# Sixteen Residues Across a Groove: Redesigning a Nanobody Against a Crp/Fnr Regulator

## The target and its site

The target was a Crp/Fnr family transcriptional regulator from a Flavobacteriaceae bacterium, possibly just one domain of it. Proteins of this family typically switch genes on or off by binding DNA.

Target sequence: MPDYYEENFEFLKSFHPLSRKNYDKLFSIAEFKEFKANERLVNFGDIPQNLYLINKGVTRGYFISESEKELTKTLFTPIDFFASFTALIENQPSGFAFETLTDCHIYEIDHKAFAKLCQSNFEILKFYSRFLEFLFKVGELNHIEVASLDAKQRYLKLRQRIPEIDNLIPQYQIASYLNITPVQLSRIRAKLY

The binder was a nanobody, a single antibody domain that reaches its target mainly through three loops, CDR1 to CDR3. Numbering runs sequentially along each chain.

Starting design: QVQLQESGGGLVQPGGSLRLSCTASESTVRIRLAGWYRQISGKERELVARILMIGDLTDYSDSVKGRFTITRDNTKNTVYLQMNSLKRGDTAVYYCNALIVENGKLQLIWGQGTQVTVSS

Predicted complex (target, then binder):
Amino acid sequence: MPDYYEENFEFLKSFHPLSRKNYDKLFSIAEFKEFKANERLVNFGDIPQNLYLINKGVTRGYFISESEKELTKTLFTPIDFFASFTALIENQPSGFAFETLTDCHIYEIDHKAFAKLCQSNFEILKFYSRFLEFLFKVGELNHIEVASLDAKQRYLKLRQRIPEIDNLIPQYQIASYLNITPVQLSRIRAKLY
Amino acid sequence: QVQLQESGGGLVQPGGSLRLSCTASESTVRIRLAGWYRQISGKERELVARILMIGDLTDYSDSVKGRFTITRDNTKNTVYLQMNSLKRGDTAVYYCNALIVENGKLQLIWGQGTQVTVSS
Repeated sequence: MPDYYEENFEFLKSFHPLSRKNYDKLFSIAEFKEFKANERLVNFGDIPQNLYLINKGVTRGYFISESEKELTKTLFTPIDFFASFTALIENQPSGFAFETLTDCHIYEIDHKAFAKLCQSNFEILKFYSRFLEFLFKVGELNHIEVASLDAKQRYLKLRQRIPEIDNLIPQYQIASYLNITPVQLSRIRAKLY
Repeated sequence: QVQLQESGGGLVQPGGSLRLSCTASESTVRIRLAGWYRQISGKERELVARILMIGDLTDYSDSVKGRFTITRDNTKNTVYLQMNSLKRGDTAVYYCNALIVENGKLQLIWGQGTQVTVSS
């Protein structure tokens, strides 16, 4: 079984210095799991318990619009943290579902256990603070992207971020992320080739 | 197997400059995090600089802040370390590492190292 111990240590250290001793505390509350494609991590209406860290594969977070259409908010690939954060923090039912689009390797991290470590360990709390700053910056960039770019531009940015994406997941999932139809995506792709 | 190729080391006088390069061998991989580390003789390997590719978040050790700059060229799958105002204490073997994604799977890889010697 792959464990990604050293890989995840390098990633976490990119946010704040983290001793191996304190990393081992974080690693000890994480549970490694393998998922097949099309498995649910979080259902609509669940009160979520976990943060997730993806080391292999693709997962999506999506919601149901008022027109009852599935809208993919985010595609997660290595190396990303994700959760239904508002629902997790406020102990409320999730408005999002999270599901695998490929076979995935994911660490599940119990949020209550993580919060206890933050309460008793200032280095871990400083790490979490810097991680939250990073999430805010990424969220701002994504908001600007959605607000200012058309579907073709967003598709090109997606391919820059994940060059192999067209080979990893079906085109209709990419179209869902772009908030367009598969026919519209096909037309965009035809103009590029 | 993906490999990291370092270049740009050598002998330089104090106050001089060098530019290290680190290139991934496969064009189909994504670099998500890259870093430069050094091992001064008789000491443990230590961080010099790193860059997280999303958001270009950089981090430098205190001993090199203001003198060294990490940058990237995504079109060449290459990360650079520009080292200015070099001091004798910067003499070390410099290693790059990277968190890469190949076929959707995360891996940590290390380069073989390149020697930087600062002496008159």

Everything here, structures and effects alike, was computed from modelled interfaces; nothing was measured at the bench.

The site combined several kinds of surface. One target helix offered acids (E6, E7, E10) beside greasy F11 and F15, with K13 and S14 further along. A second helix presented F134 and V138. Around them lay Y4, a strand with N55 and K56, and loops carrying P78, I79 and P163. In the starting model, CDR3 leucines L99, L106 and L108 covered much of the first helix, CDR2 reached F134, and CDR1 lay near P78, R161 and P163.

## R to N at position 30

The first candidate changed CDR1. The binder's R30 hydrogen-bonded to the backbone of the target's R161 and rested against P163. The mutation put a shorter, uncharged asparagine there.

The modelled interface improved, and this candidate became the best design so far. N30 stayed against P163 and hydrogen-bonded to the backbone of Q160 instead. Nearby, the binder's R32 gained hydrogen bonds to T77 and to the backbone of R161. Removing a positive charge beside the target's R161 probably helped.

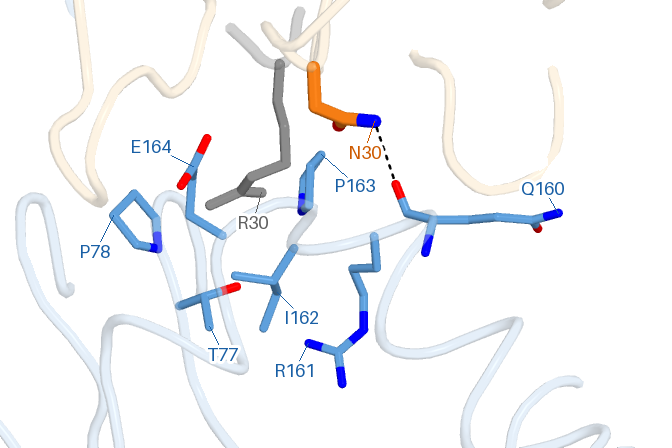
R to N at position 30 of the binder, with the old side chain in gray, the new one in orange and the target's T77, P78, Q160, R161, I162, P163 and E164 in blue. These views use one predicted model apiece and draw its polar contacts as dashes; the text follows the consensus of the predictions, so the two can differ.

## G to K at position 55

With N30 in place, the next mutation fell in CDR2. G55 had no side chain to offer and only grazed the target's L141. Lysine brought a long chain with a positive charge.

By the model, this candidate was far less likely to bind, so G55 stayed. K55 did lie against L141, but N30 lost its hydrogen bond to Q160, and R32 lost contacts with I79 and R161. A charged group was probably a poor match for a greasy neighbor like L141, though the contacts do not fully account for so large a drop.

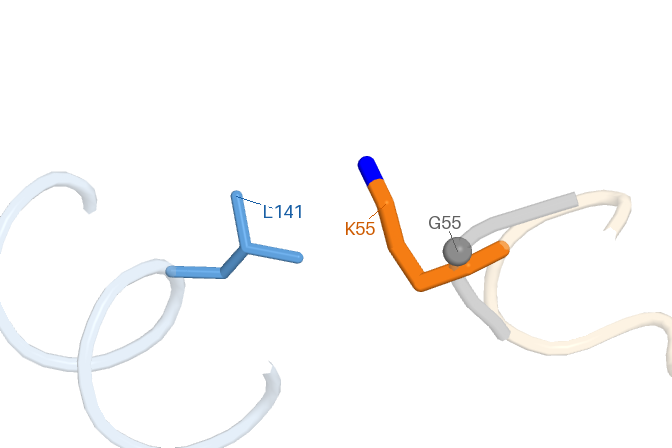
G to K at position 55 of the binder, shown with the target's L141.

## N to K at position 30, with L to W at position 99

Two mutations came together here. N30 held the backbone of Q160 and touched P163, while L99, in CDR3, sat against the target's E7, E10 and F11. Lysine replaced the first and tryptophan the second.

The modelled interface deteriorated badly, and neither mutation was kept. The model could not place this candidate reliably, so its new contacts cannot be read. Tryptophan may have been too bulky for the space leucine had filled, but the pair was never separated, and the lysine may have contributed.

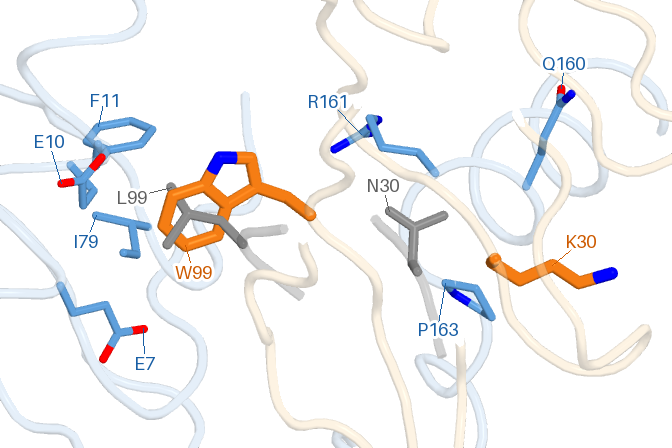
N to K at position 30 and L to W at position 99 of the binder, shown with the target's E7, E10, F11, I79, Q160, R161 and P163.

## L to D at position 106

L106 sat deep in the CDR3 contact, touching the target's Y4, E7, N55, P78 and I79, while its backbone paired with that of N55. The mutation swapped this greasy side chain for a smaller, negatively charged one.

Binding became far less likely, by the model, and L106 remained. Again there was no trustworthy placement to examine. The likely reason is simple: aspartate put a charge among greasy groups, and close to the target's own acid, E7.

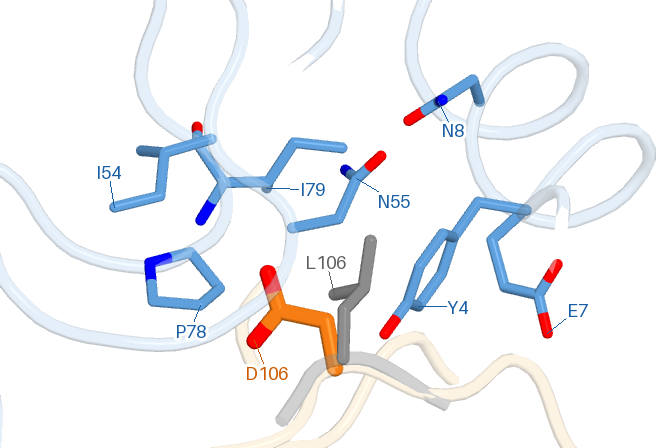
L to D at position 106 of the binder, laid onto the earlier design's pose, with the target's Y4, E7, N8, I54, N55, P78 and I79.

## R to K at position 32, G to L at position 55, and G to D at position 104

This candidate carried three mutations. R32 hydrogen-bonded to T77 and to the backbones of P78 and R161, and also lay against I79 and R161. G55 still only grazed L141. G104, in CDR3, met the target through a backbone pairing with G57. The replacements were lysine, leucine and aspartate.

The modelled interface improved, and all three mutations were carried forward in the new best design so far. K32 kept only its contact with I79. L55, by contrast, covered F134 and part of K137, and D104 formed a salt bridge with K56 while keeping the pairing with G57. The greasy contact and the matched charges plausibly outweighed what position 32 gave up, but no single mutation can claim the gain.

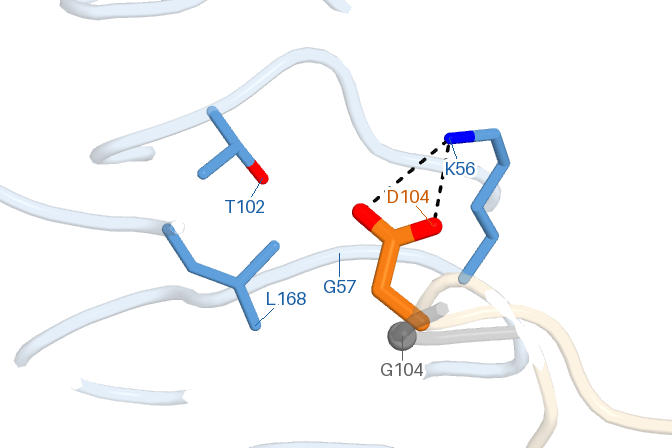
G to D at position 104 of the binder, shown with the target's K56, G57, T102 and L168.

## I to R at position 54, with L to I at position 99

I54, in CDR2, lay against the target's F134 and V138. L99 still covered E7, E10 and F11. Arginine went in at the first position and isoleucine, a close relative of leucine, at the second.

The model saw no real difference, and the best design so far stood. R54 formed a salt bridge with D80 and touched F134, but it also came near the like-charged R161. I99 kept the old contacts and added I79. Elsewhere, N97 lost its hydrogen bond to E10, and D104 its backbone pairing with G57. Gains and losses may simply have cancelled.

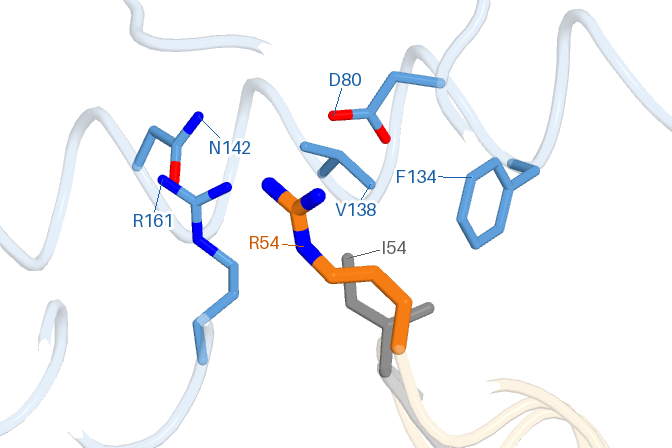
I to R at position 54 of the binder, shown with the target's D80, F134, V138, N142 and R161.

## Q to S at position 107

Q107 sat in CDR3 between two well-buried leucines, yet only brushed the target's E7. Serine made the side chain shorter but kept it polar.

The modelled interface held level, and Q107 was retained. S107 brushed E7 just as lightly, so there was probably little contact to win or lose.

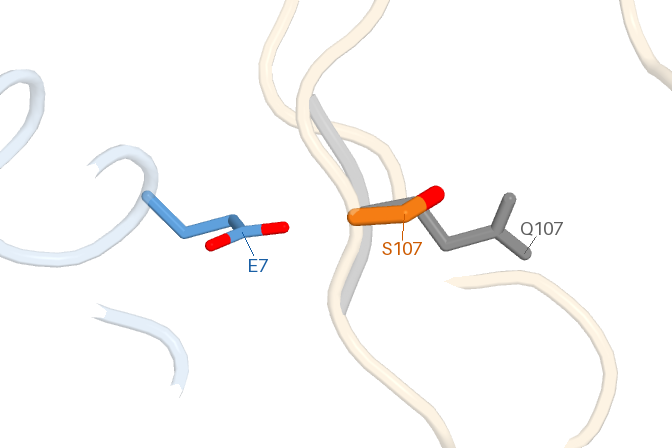
Q to S at position 107 of the binder, shown with the target's E7.

## I to R at position 54, with L to G at position 55

Here arginine returned at position 54, where isoleucine touched F134 and V138. Beside it, L55, which lay against F134 and K137, went back to glycine.

Predicted binding was about as likely as before, and neither mutation was adopted. R54 made a salt bridge with D80 and touched V138 and R161, again with like charges close together. G55 lost the leucine's contacts, but its backbone hydrogen-bonded to K137. The new polar contacts may have made up for the lost greasy ones.

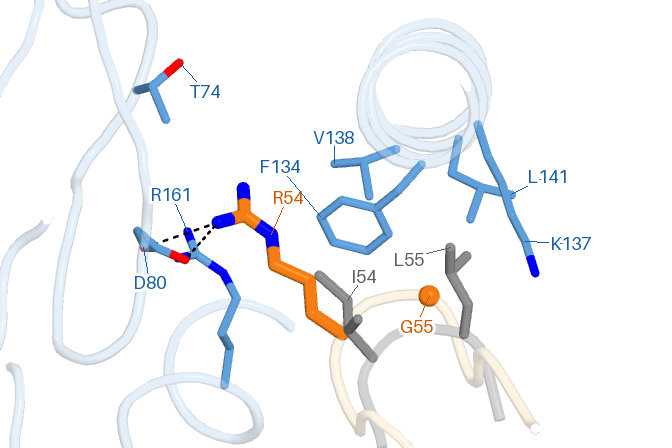
I to R at position 54 and L to G at position 55 of the binder, shown with the target's T74, D80, F134, K137, V138, L141 and R161.

## T to G at position 28

T28 lay at the start of CDR1 and had no steady contact with the target. Glycine removed its side chain altogether.

Nothing much changed in the model, and T28 stayed. G28 had no steady contact either, which fits a position outside the working interface.

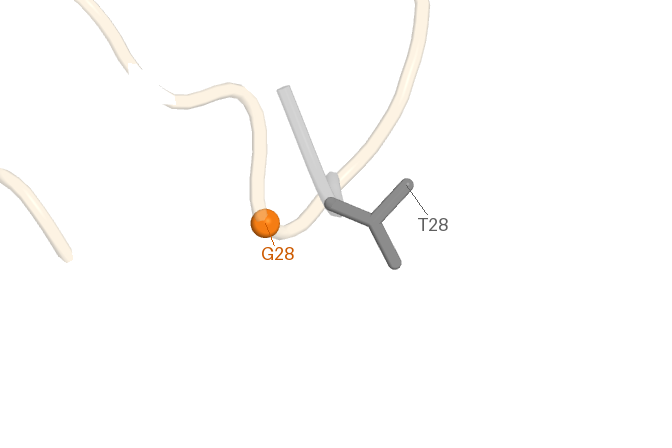
T to G at position 28 of the binder, where no target residue is close enough to be drawn.

## I to R at position 54, with L to H at position 57

Arginine was tried once more in place of I54 and its contacts with F134 and V138. Its partner was L57, at the far side of CDR2, which only grazed F134 and K137 and now became histidine.

The outcome was level with the best design so far, which stayed as it was. R54 kept both greasy contacts and reached R161, while H57 hydrogen-bonded to the backbone of S14. That new bond may have been offset by the crowding of positive charge near R161.

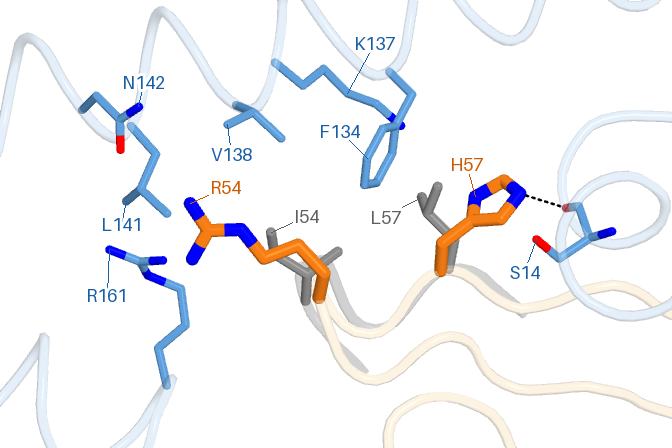
I to R at position 54 and L to H at position 57 of the binder, shown with the target's S14, F134, K137, V138, L141, N142 and R161.

## N to Q at position 97

N97, in CDR3, hydrogen-bonded to the target's E10. Glutamine has the same polar group on a longer chain.

By the model, binding was neither more nor less likely, and N97 was kept. Q97 rested against E10 without the hydrogen bond, and L99 lost its own touch on E10. The contacts alone would suggest a small loss, and they do not explain why none appeared.

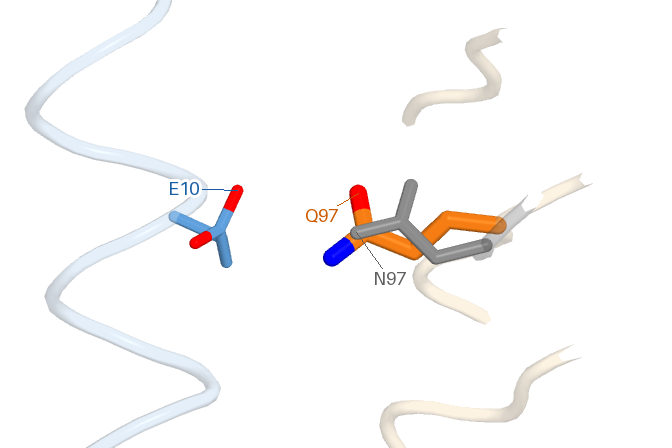
N to Q at position 97 of the binder, shown with the target's E10.

## I to R at position 54, with K to E at position 105

I54 again gave way to arginine. This time the partner was K105, in CDR3, which lay against the target's Y4 and K56, one lysine beside another. Glutamate reversed its charge.

The modelled interface improved, and both mutations entered the best design so far. E105 formed a salt bridge with K56 and a hydrogen bond to Y4. R54 held F134 and V138 and touched R161, despite the like charge. Replacing a lysine with an acid beside K56 is the likelier source of the gain, though the two mutations were not tested apart.

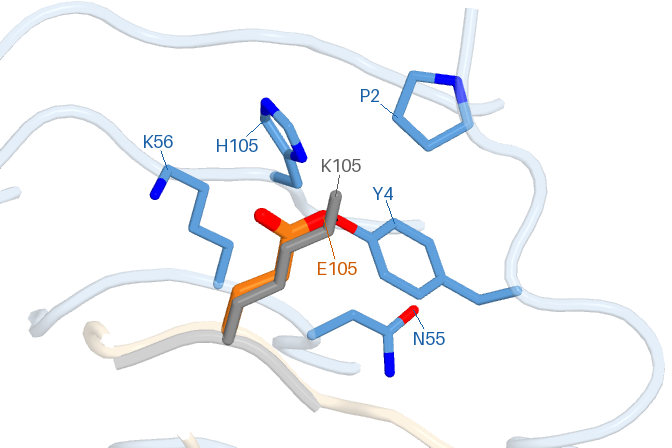
K to E at position 105 of the binder, shown with the target's P2, Y4, N55, K56 and H105.

## V to T at position 101, with D to N at position 104

V101 touched the target's P78. D104 held K56 by a salt bridge, paired with the backbone of G57, and lay against L168. Threonine and asparagine are close in size to the residues they replaced, but threonine is more polar and asparagine has no charge.

The two designs came out about even, and V101 and D104 stayed. T101 still touched P78. N104 lost the salt bridge but added a hydrogen bond to the backbone of G57. With E105 also facing K56, the charge at 104 may have become less critical.

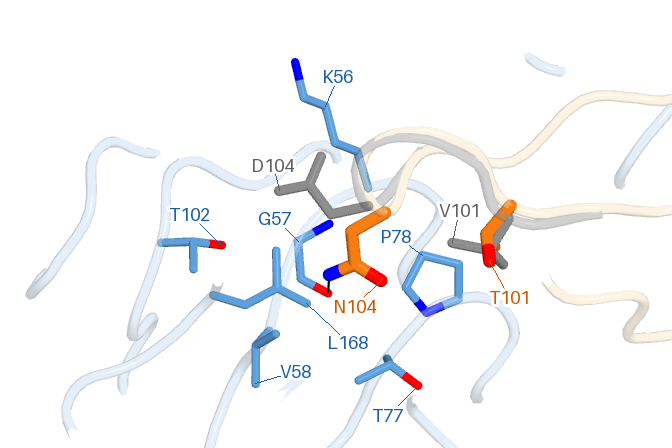
V to T at position 101 and D to N at position 104 of the binder, shown with the target's K56, G57, V58, T77, P78, T102 and L168.

## N to I at position 30

N30 now hydrogen-bonded to the backbone of R161 and touched P163. Isoleucine offered a greasy side chain with no hydrogen-bonding group.

The model again called it level, and N30 remained. I30 kept P163 but lost the hydrogen bond, and K32 and R54 each lost a contact with R161. Greasy contact with the proline may have partly compensated.

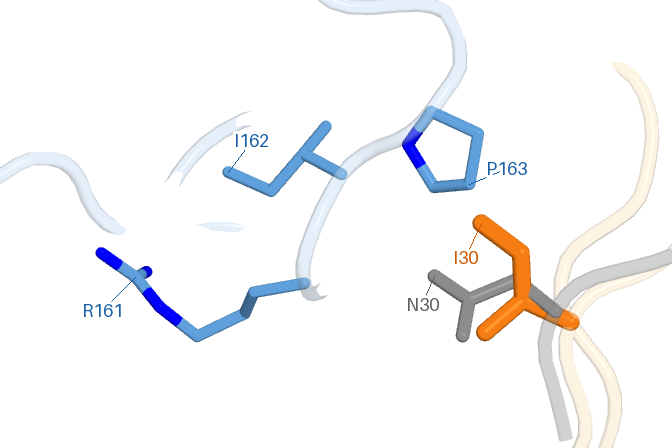
N to I at position 30 of the binder, shown with the target's R161, I162 and P163.

## L to F at position 106

This candidate returned to L106, which touched Y4, E7, N55 and I79 and paired with the backbone of N55. Phenylalanine stayed greasy but was larger and aromatic.

The modelled interface deteriorated, and L106 was kept. F106 held its neighbors and added P78, yet V101 lost its contact with P78 and D104 its pairing with G57. The bigger ring probably disturbed the rest of the loop.

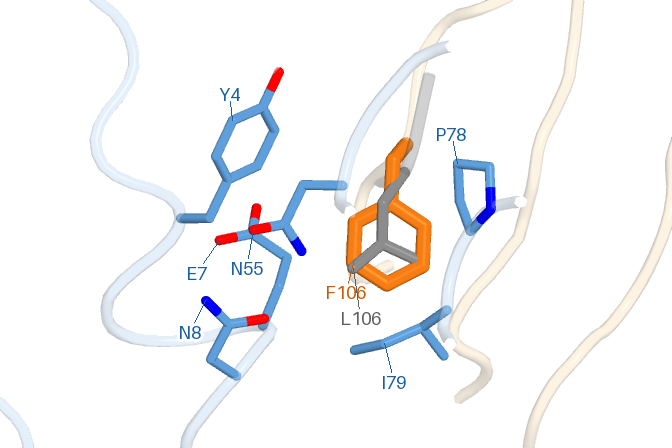
L to F at position 106 of the binder, shown with the target's Y4, E7, N8, N55, P78 and I79.

## L to D at position 55

By this point L55 lay against four target residues: F134, K137, V138 and L141. Aspartate was shorter and negatively charged.

This candidate was less likely to bind, by the model, and L55 stayed. D55 barely reached F134 and K137, while R54 lost R161 and L57 lost F134. An acid probably suited this greasy patch poorly, even with K137 nearby.

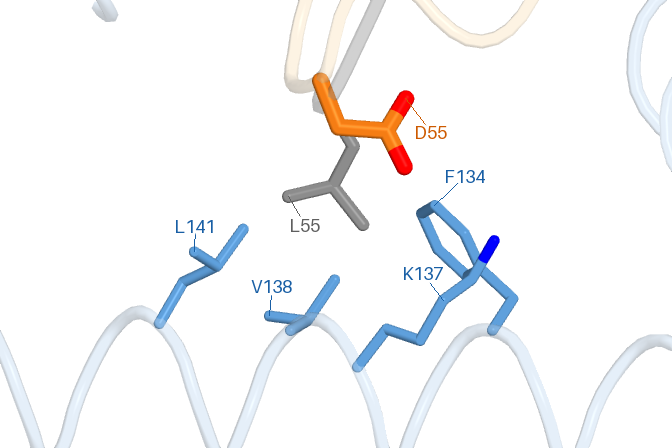
L to D at position 55 of the binder, shown with the target's F134, K137, V138 and L141.

## The best design overall

The best design overall was the one that paired R54 with E105. Relative to the start it carried N30, K32, R54, L55, D104 and E105, and the model ranked it far better, with a confidently predicted interface.

Best design: QVQLQESGGGLVQPGGSLRLSCTASESTVNIKLAGWYRQISGKERELVARILMRLDLTDYSDSVKGRFTITRDNTKNTVYLQMNSLKRGDTAVYYCNALIVENDELQLIWGQGTQVTVSS

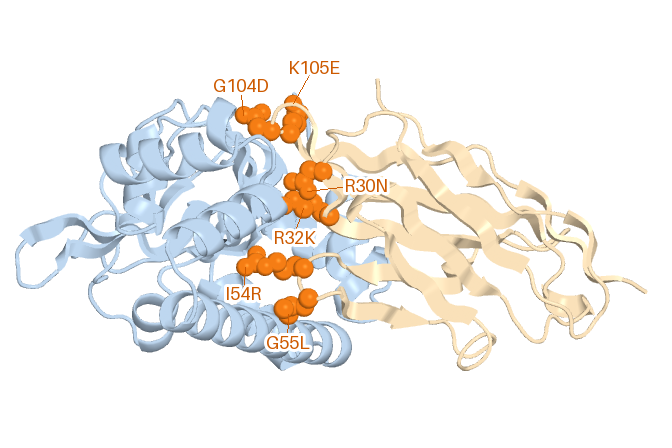
The whole final complex, with the target in pale blue, the binder in pale orange and the side chains that differ from the start as orange spheres.

## What this target wants from a binder

The predictions favored a greasy center with matched charges at its edge. Position 106 was the most clearly tested: leucine suited the pocket around Y4 and I79, phenylalanine was worse, and aspartate far worse. At position 99, leucine or isoleucine appeared to serve against E7, E10 and F11; tryptophan is best avoided, though it failed only alongside another mutation. L33, L52 and L108 also made greasy contacts but were never varied.

At position 55, the predictions favored leucine over aspartate on the patch around F134 and L141, and lysine did badly when it replaced glycine. Glycine itself held level, but only in company with R54.

Beside the target's K56, acids at positions 104 and 105 looked favorable, although both arrived with other mutations, and asparagine at 104 later did about as well alongside T101. A lysine facing K56 is worth avoiding.

Near R161 and P163, position 30 favored asparagine over arginine and tolerated isoleucine. Arginine at 54 remained unproven by itself: three pairings left the outcome level, and the one that gained also brought E105. Position 97 accepted either asparagine or glutamine near E10, and positions 28 and 107 had little influence on predicted binding, which leaves them free for other needs.